# Side-chain substitutions in a nanobody modelled against a curlin-associated protein

The target was a curlin-associated protein from Ancylobacter, or possibly one domain of it.

Target sequence: MSLRSSLCAVALILATASTAYAENNRGSVSQSGSRNSGSIGQVGRGNSADMAQLGRGHSALSLQVGADNVVNIAQRNKKNTAGVVQSGWGNWAKVQQFGLKNNVSVSQTGRANRTRIVQMGEANVAVIDQSGWVNLAQVFQLGTGSQVVNNQTGHHNVLVAVQR

The site lay mainly on β-strands, where valine and leucine side chains sat among glycines and small polar residues. The binder was a 122-residue nanobody (VHH) that met this surface with all three CDRs and part of its framework.

Starting sequence, the initial lead: QVQLVESGGGVVQAGGSLRLSCAASGSISTLKVMAWYRQAPGNVRRLVAAINLRDGSPNYEDSVRGRFTISRDNAENTVSLQMNSLKPEDTAIYYCNVYYKDRRLGRLEHSWGQGTQVTVSS

Residues are numbered sequentially along each chain, without an antibody numbering scheme. All structures and binding outcomes were computed, and none was measured. Every substitution was made in the binder, and each variant was built on and compared with the current lead.

## 1. D55R

D55, in CDR2, only grazed target T109. With D55R, affinity was predicted to decrease, and the lead was kept. The variant could not be placed reliably on the target. The charge reversal beside binder R54 may have been unfavorable, but contacts offered no explanation.

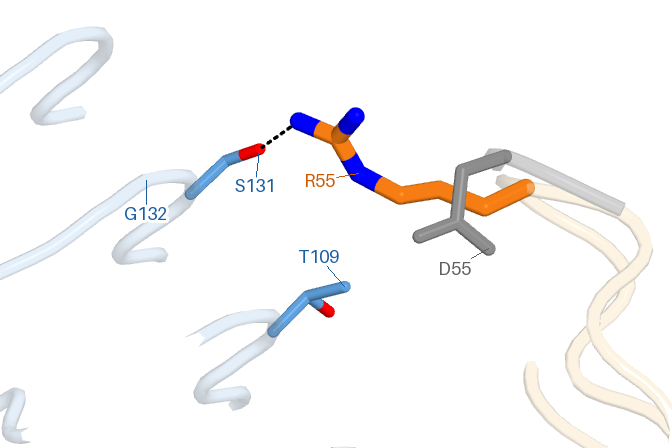
D55R with target T109, S131 and G132; close-ups show the old side chain in gray, the new one in orange and target residues in blue. Each close-up shows one of several predicted models, with close polar atoms joined by dashes; some don't hold up in repeat predictions, and the text doesn't count them.

## 2. D55Q+Y99I

This variant neutralized D55 and replaced Y99, whose CDR3 ring rested on target L61, L63 and V85. According to the prediction, the pair made the binder worse at holding the target, and it was dropped. The binding geometry was uncertain. Isoleucine may have been too short to span the three hydrophobic residues, although D55Q could also have contributed.

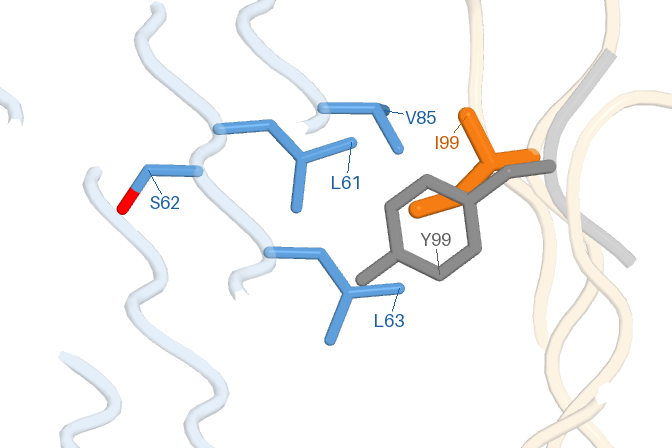
Y99I with target L61, S62, L63 and V85.

## 3. Y99N+L108I

Y99 covered target L61, L63 and V85, while L108, also in CDR3, lay against target G83, V84, V85 and S105. The pair counted as a predicted loss for binding and was not retained. No dependable complex emerged. Asparagine is small and polar for such a patch, and isoleucine branches closer to the backbone than leucine, so either could have disturbed the fit.

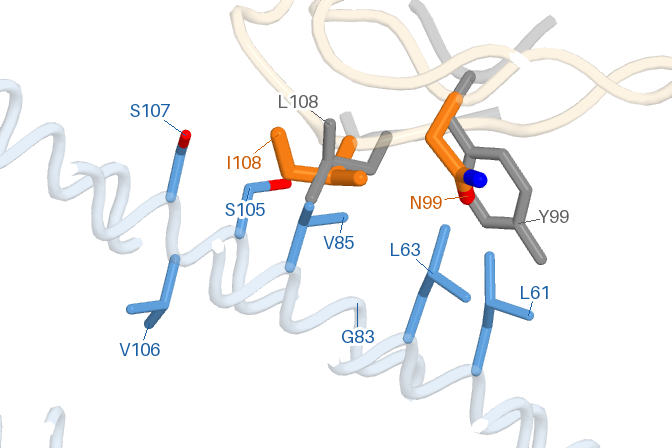
Y99N+L108I with target L61, L63, G83, V85 and S105.

## 4. Y99S

Y99, on the same three target residues, was now changed alone. With serine there, affinity was expected to fall, and the starting design remained the lead. The model again failed to settle on a binding mode. All three replacements of Y99 had removed the ring, suggesting that the patch needed a broad hydrophobic cover.

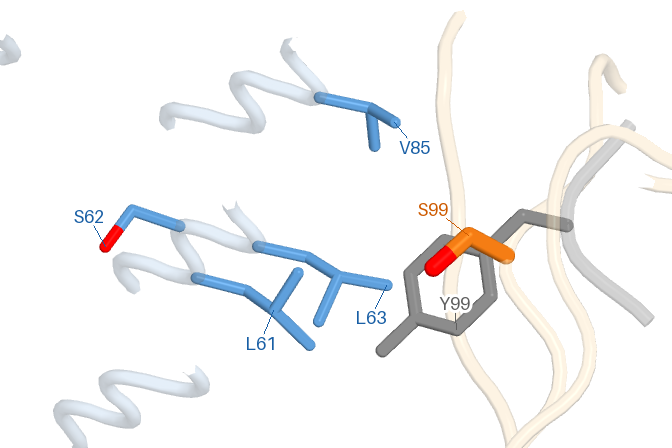
Y99S with target L61, S62, L63 and V85.

## 5. N52S+H110Q

N52, in CDR2, touched and hydrogen-bonded to target S87, and H110, in CDR3, leaned on target L61. The prediction was that N52S+H110Q held the target better, and it became the current lead.

S52 lost the hydrogen bond and only brushed target S87 and T109. Q110 kept the L61 contact, and binder R54 gained packing against target T109. The smaller serine may have let CDR2 settle differently, but neither substitution was tested alone.

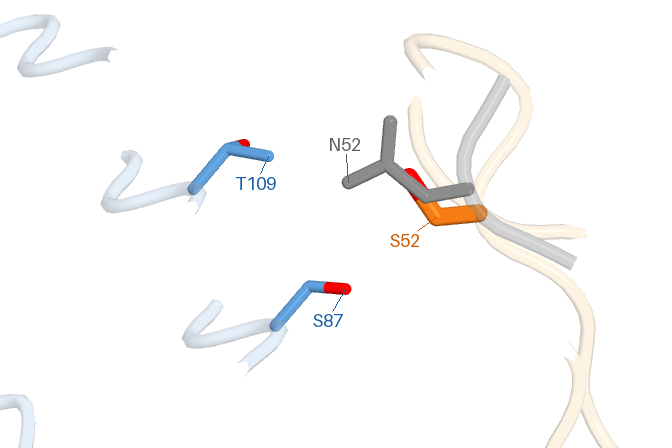
N52S with target S87 and T109.

## 6. G106L

G106, in CDR3, had no side chain and made a backbone hydrogen bond to target S105. G106L emerged as a large predicted win for binding and was carried forward.

The leucine lay across target V125 and V127, and its backbone bonded to target N103. Binder L105 gained a backbone hydrogen bond to N103 as well, and D55 closed onto target T109. The benefit probably came from burying two valines that glycine could not cover, helped by the added backbone bonding.

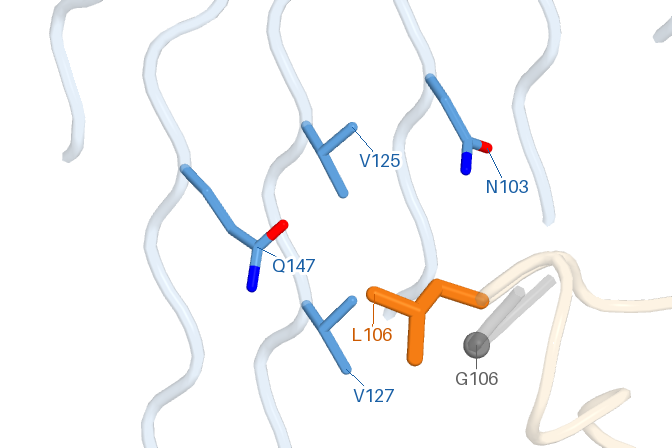
G106L with target N103, V125, V127 and Q147.

## 7. K101G+L108P

In the current lead, CDR3 residue K101 rested against target V127, and L108 against target L61, G83, V84 and V85. With both replaced, predicted affinity dropped sharply, and the pair was discarded. The complex could not be modelled with confidence. Glycine removed a side chain and proline constrained the backbone, so either might have altered the loop's shape.

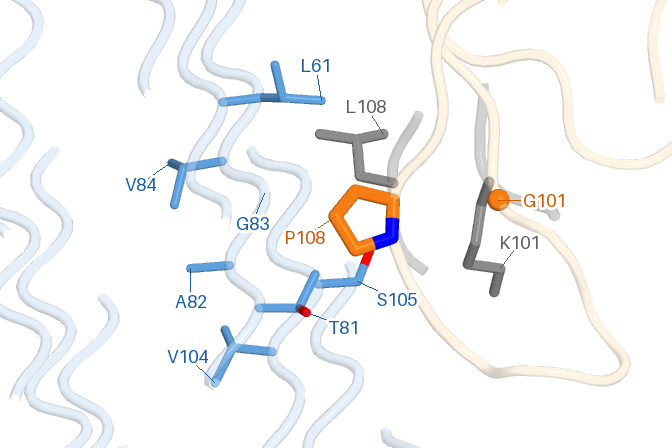
K101G+L108P with target L61, T81, G83, V84 and S105.

## 8. N59F+L108Y

Aromatic rings replaced N59, which touched target V43 and V65 from CDR2, and L108, which touched target L61 and G83 to V85. According to the prediction, this made the binder much worse at holding the target, so the lead stood. No reliable placement was found. Excess bulk was a plausible cause, though this variant could not show at which position.

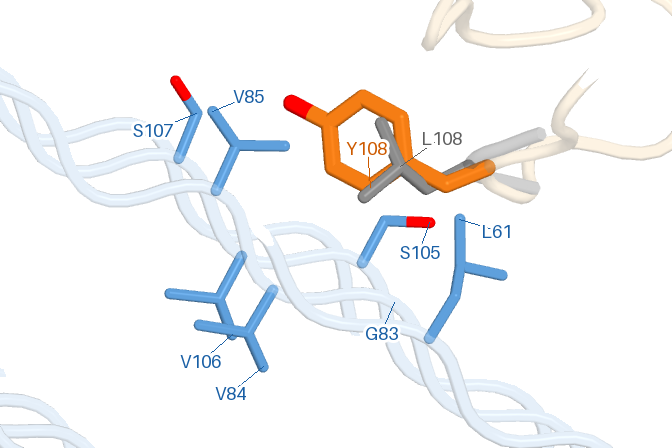
L108Y with target L61, G83, V84, V85, S105 and S107.

## 9. L106K+R107G

L106 covered target V125 and V127 and bonded to N103 through its backbone, while its neighbor R107 lay on target T81. The pair was a heavy predicted loss for binding and was set aside.

Both new residues made only faint contact with target N103 and S105, and binder L105 lost its backbone bond to N103. A charged lysine probably suited the valines poorly, consistent with the benefit of leucine there. Losing the arginine may have added to the cost.

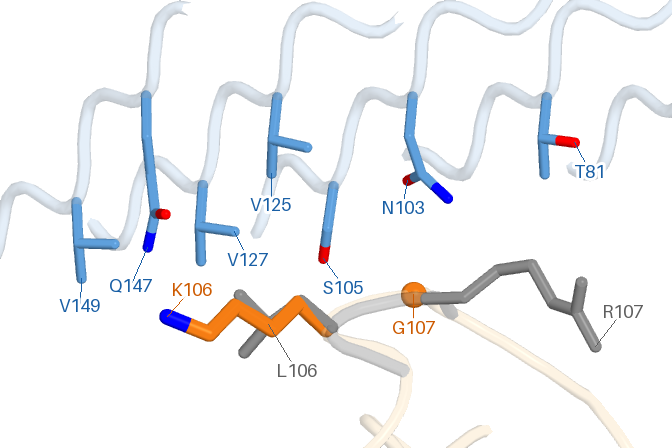
L106K+R107G with target T81, N103, S105, V125 and V127.

## 10. N59W+E109F

N59 sat against target V43 and V65, and E109, in CDR3, scarcely reached target L61. With N59W+E109F, affinity was expected to decrease greatly, and the lead was unchanged.

W59 spread over target V43, G44, V65 and G66, while F109 remained marginal to L61. The wider contact did not explain the result. Both variants with a ring at position 59 had fared badly, but each carried another substitution.

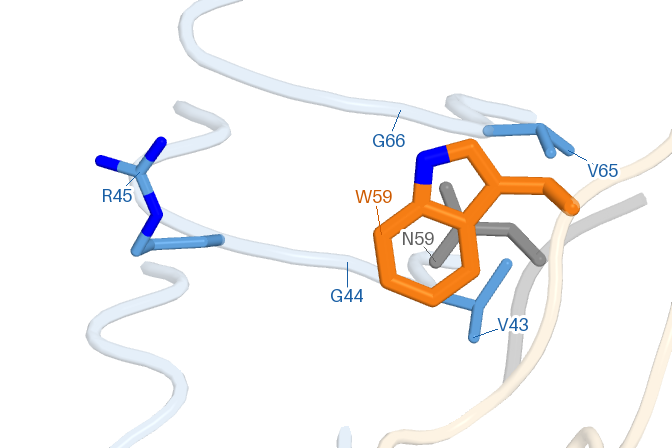
N59W with target V43, G44, R45, V65 and G66.

## 11. R54Q+L108N

R54, in CDR2, formed a salt bridge with target D129, hydrogen-bonded to S131 and touched T109. L108 covered target L61 and G83 to V85. The model indicated a weaker hold for R54Q+L108N, which was not adopted.

Q54 kept only the T109 contact, although binder K101 gained a salt bridge to D129. N108 still touched target G83 and hydrogen-bonded to S105 and the backbones of G83 and V106, but left L61, V84 and V85. The new polar bonds apparently did not repay the combined loss of arginine contacts and hydrophobic burial.

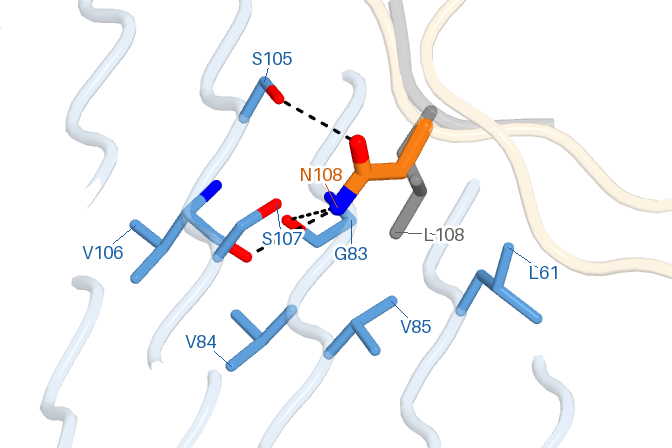
L108N with target L61, G83, V85, S105 and V106.

## 12. V33L+A50E

V33, in CDR1, contacted target L63, and A50, in CDR2, contacted target V65. This variant counted as a major predicted loss for binding and was dropped. Its position on the target was unresolved. Leucine may have crowded a close contact, or glutamate may have buried a charge against valine.

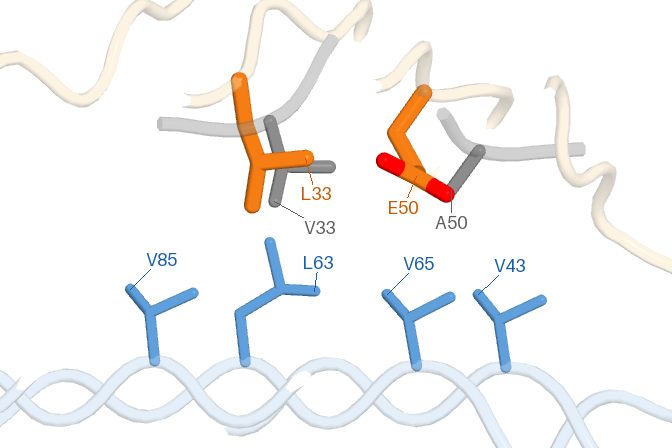
V33L+A50E with target V43, L63, V65 and V85.

## 13. L108Y

L108, lying on target L61 and G83 to V85, was now replaced alone. With tyrosine there, predicted affinity fell steeply, and the lead was kept.

Y108 touched target G83, V85, S105 and V106 and hydrogen-bonded to S107. Binder R54 gained packing on target S131, and L106 a backbone bond to S105. However, binder K32, D55 and L106 lost their packing on target S107, T109 and V127, respectively. The ring seemed to fit only by displacing other contacts, which could also account for variant 8 without implicating N59F.

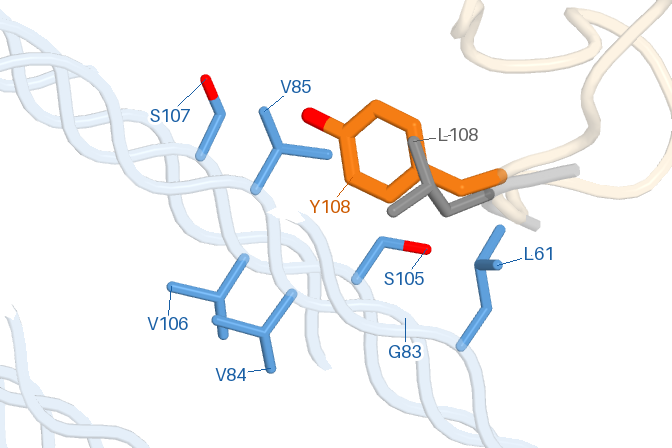
L108Y with target L61, G83, V85, S105, V106 and S107.

## 14. N59T

N59, against target V43 and V65, was exchanged for another small polar residue. According to the prediction, N59T left the binder about as good at holding the target, and N59 was retained. Threonine touched the same two valines, suggesting that the amide was not essential.

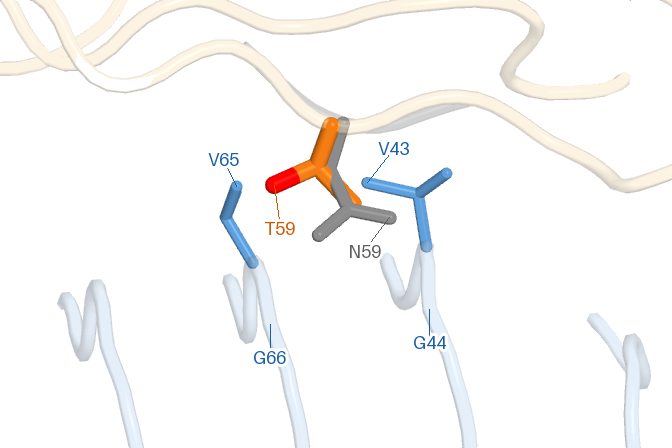
N59T with target V43, G44, V65 and G66.

## 15. K101L+L105T

In CDR3, K101 lay on target V127, and the backbone of L105 bonded to target N103. The pair was a predicted win for binding and became the current lead.

L101 only skimmed target S105 and V127, and T105 was barely in contact with N103. The gains appeared elsewhere: the backbones of binder L106 and L108 bonded to target S105, and K32 hydrogen-bonded to target S107. The effect was probably indirect, through a reseating of CDR3, and could not be assigned to either substitution.

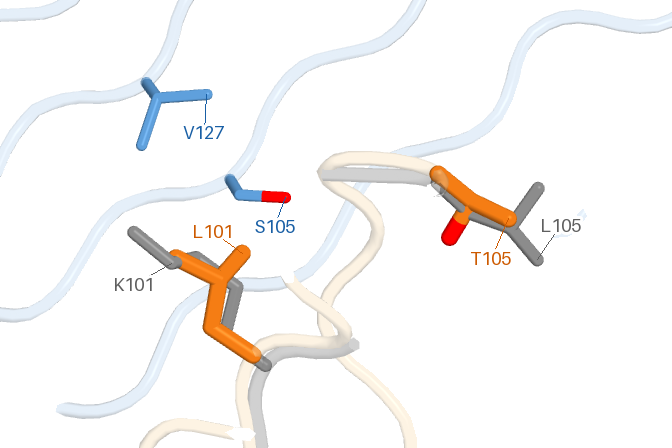
K101L+L105T with target S105 and V127.

## Best design and target preferences

The best design carried N52S+K101L+L105T+G106L+H110Q. It was predicted to bind far better than the start, with a confidently modelled interface.

Final sequence: QVQLVESGGGVVQAGGSLRLSCAASGSISTLKVMAWYRQAPGNVRRLVAAISLRDGSPNYEDSVRGRFTISRDNAENTVSLQMNSLKPEDTAIYYCNVYYLDRRTLRLEQSWGQGTQVTVSS

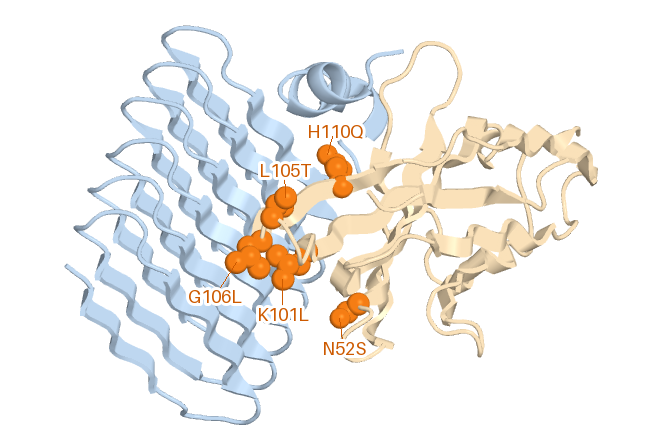
The final complex, with the target in pale blue, the binder in pale orange and side chains that differ from the start as orange spheres.

The predictions favored three hydrophobic anchors in CDR3: an aromatic residue at 99 over target L61, L63 and V85; leucine at 106 over target V125 and V127; and leucine at 108 against target G83, V85 and S105. Backbone hydrogen bonds to target N103 and S105 supported this arrangement. Around it, the best design kept binder K32 and R54 paired with target D129, and compact V33 and A50 against target L63 and V65. Position 59 accepted asparagine or threonine.

Single substitutions argued against serine at 99, tyrosine at 108 and arginine at 55. Paired ones suggested, less firmly, avoiding charge at 50 and 106, rings at 59, loss of R54, and other replacements of L108. Overall, the predictions favored well-fitted side chains over the target's hydrophobic patches, while extra bulk or hydrogen bonds alone were no assurance of improvement.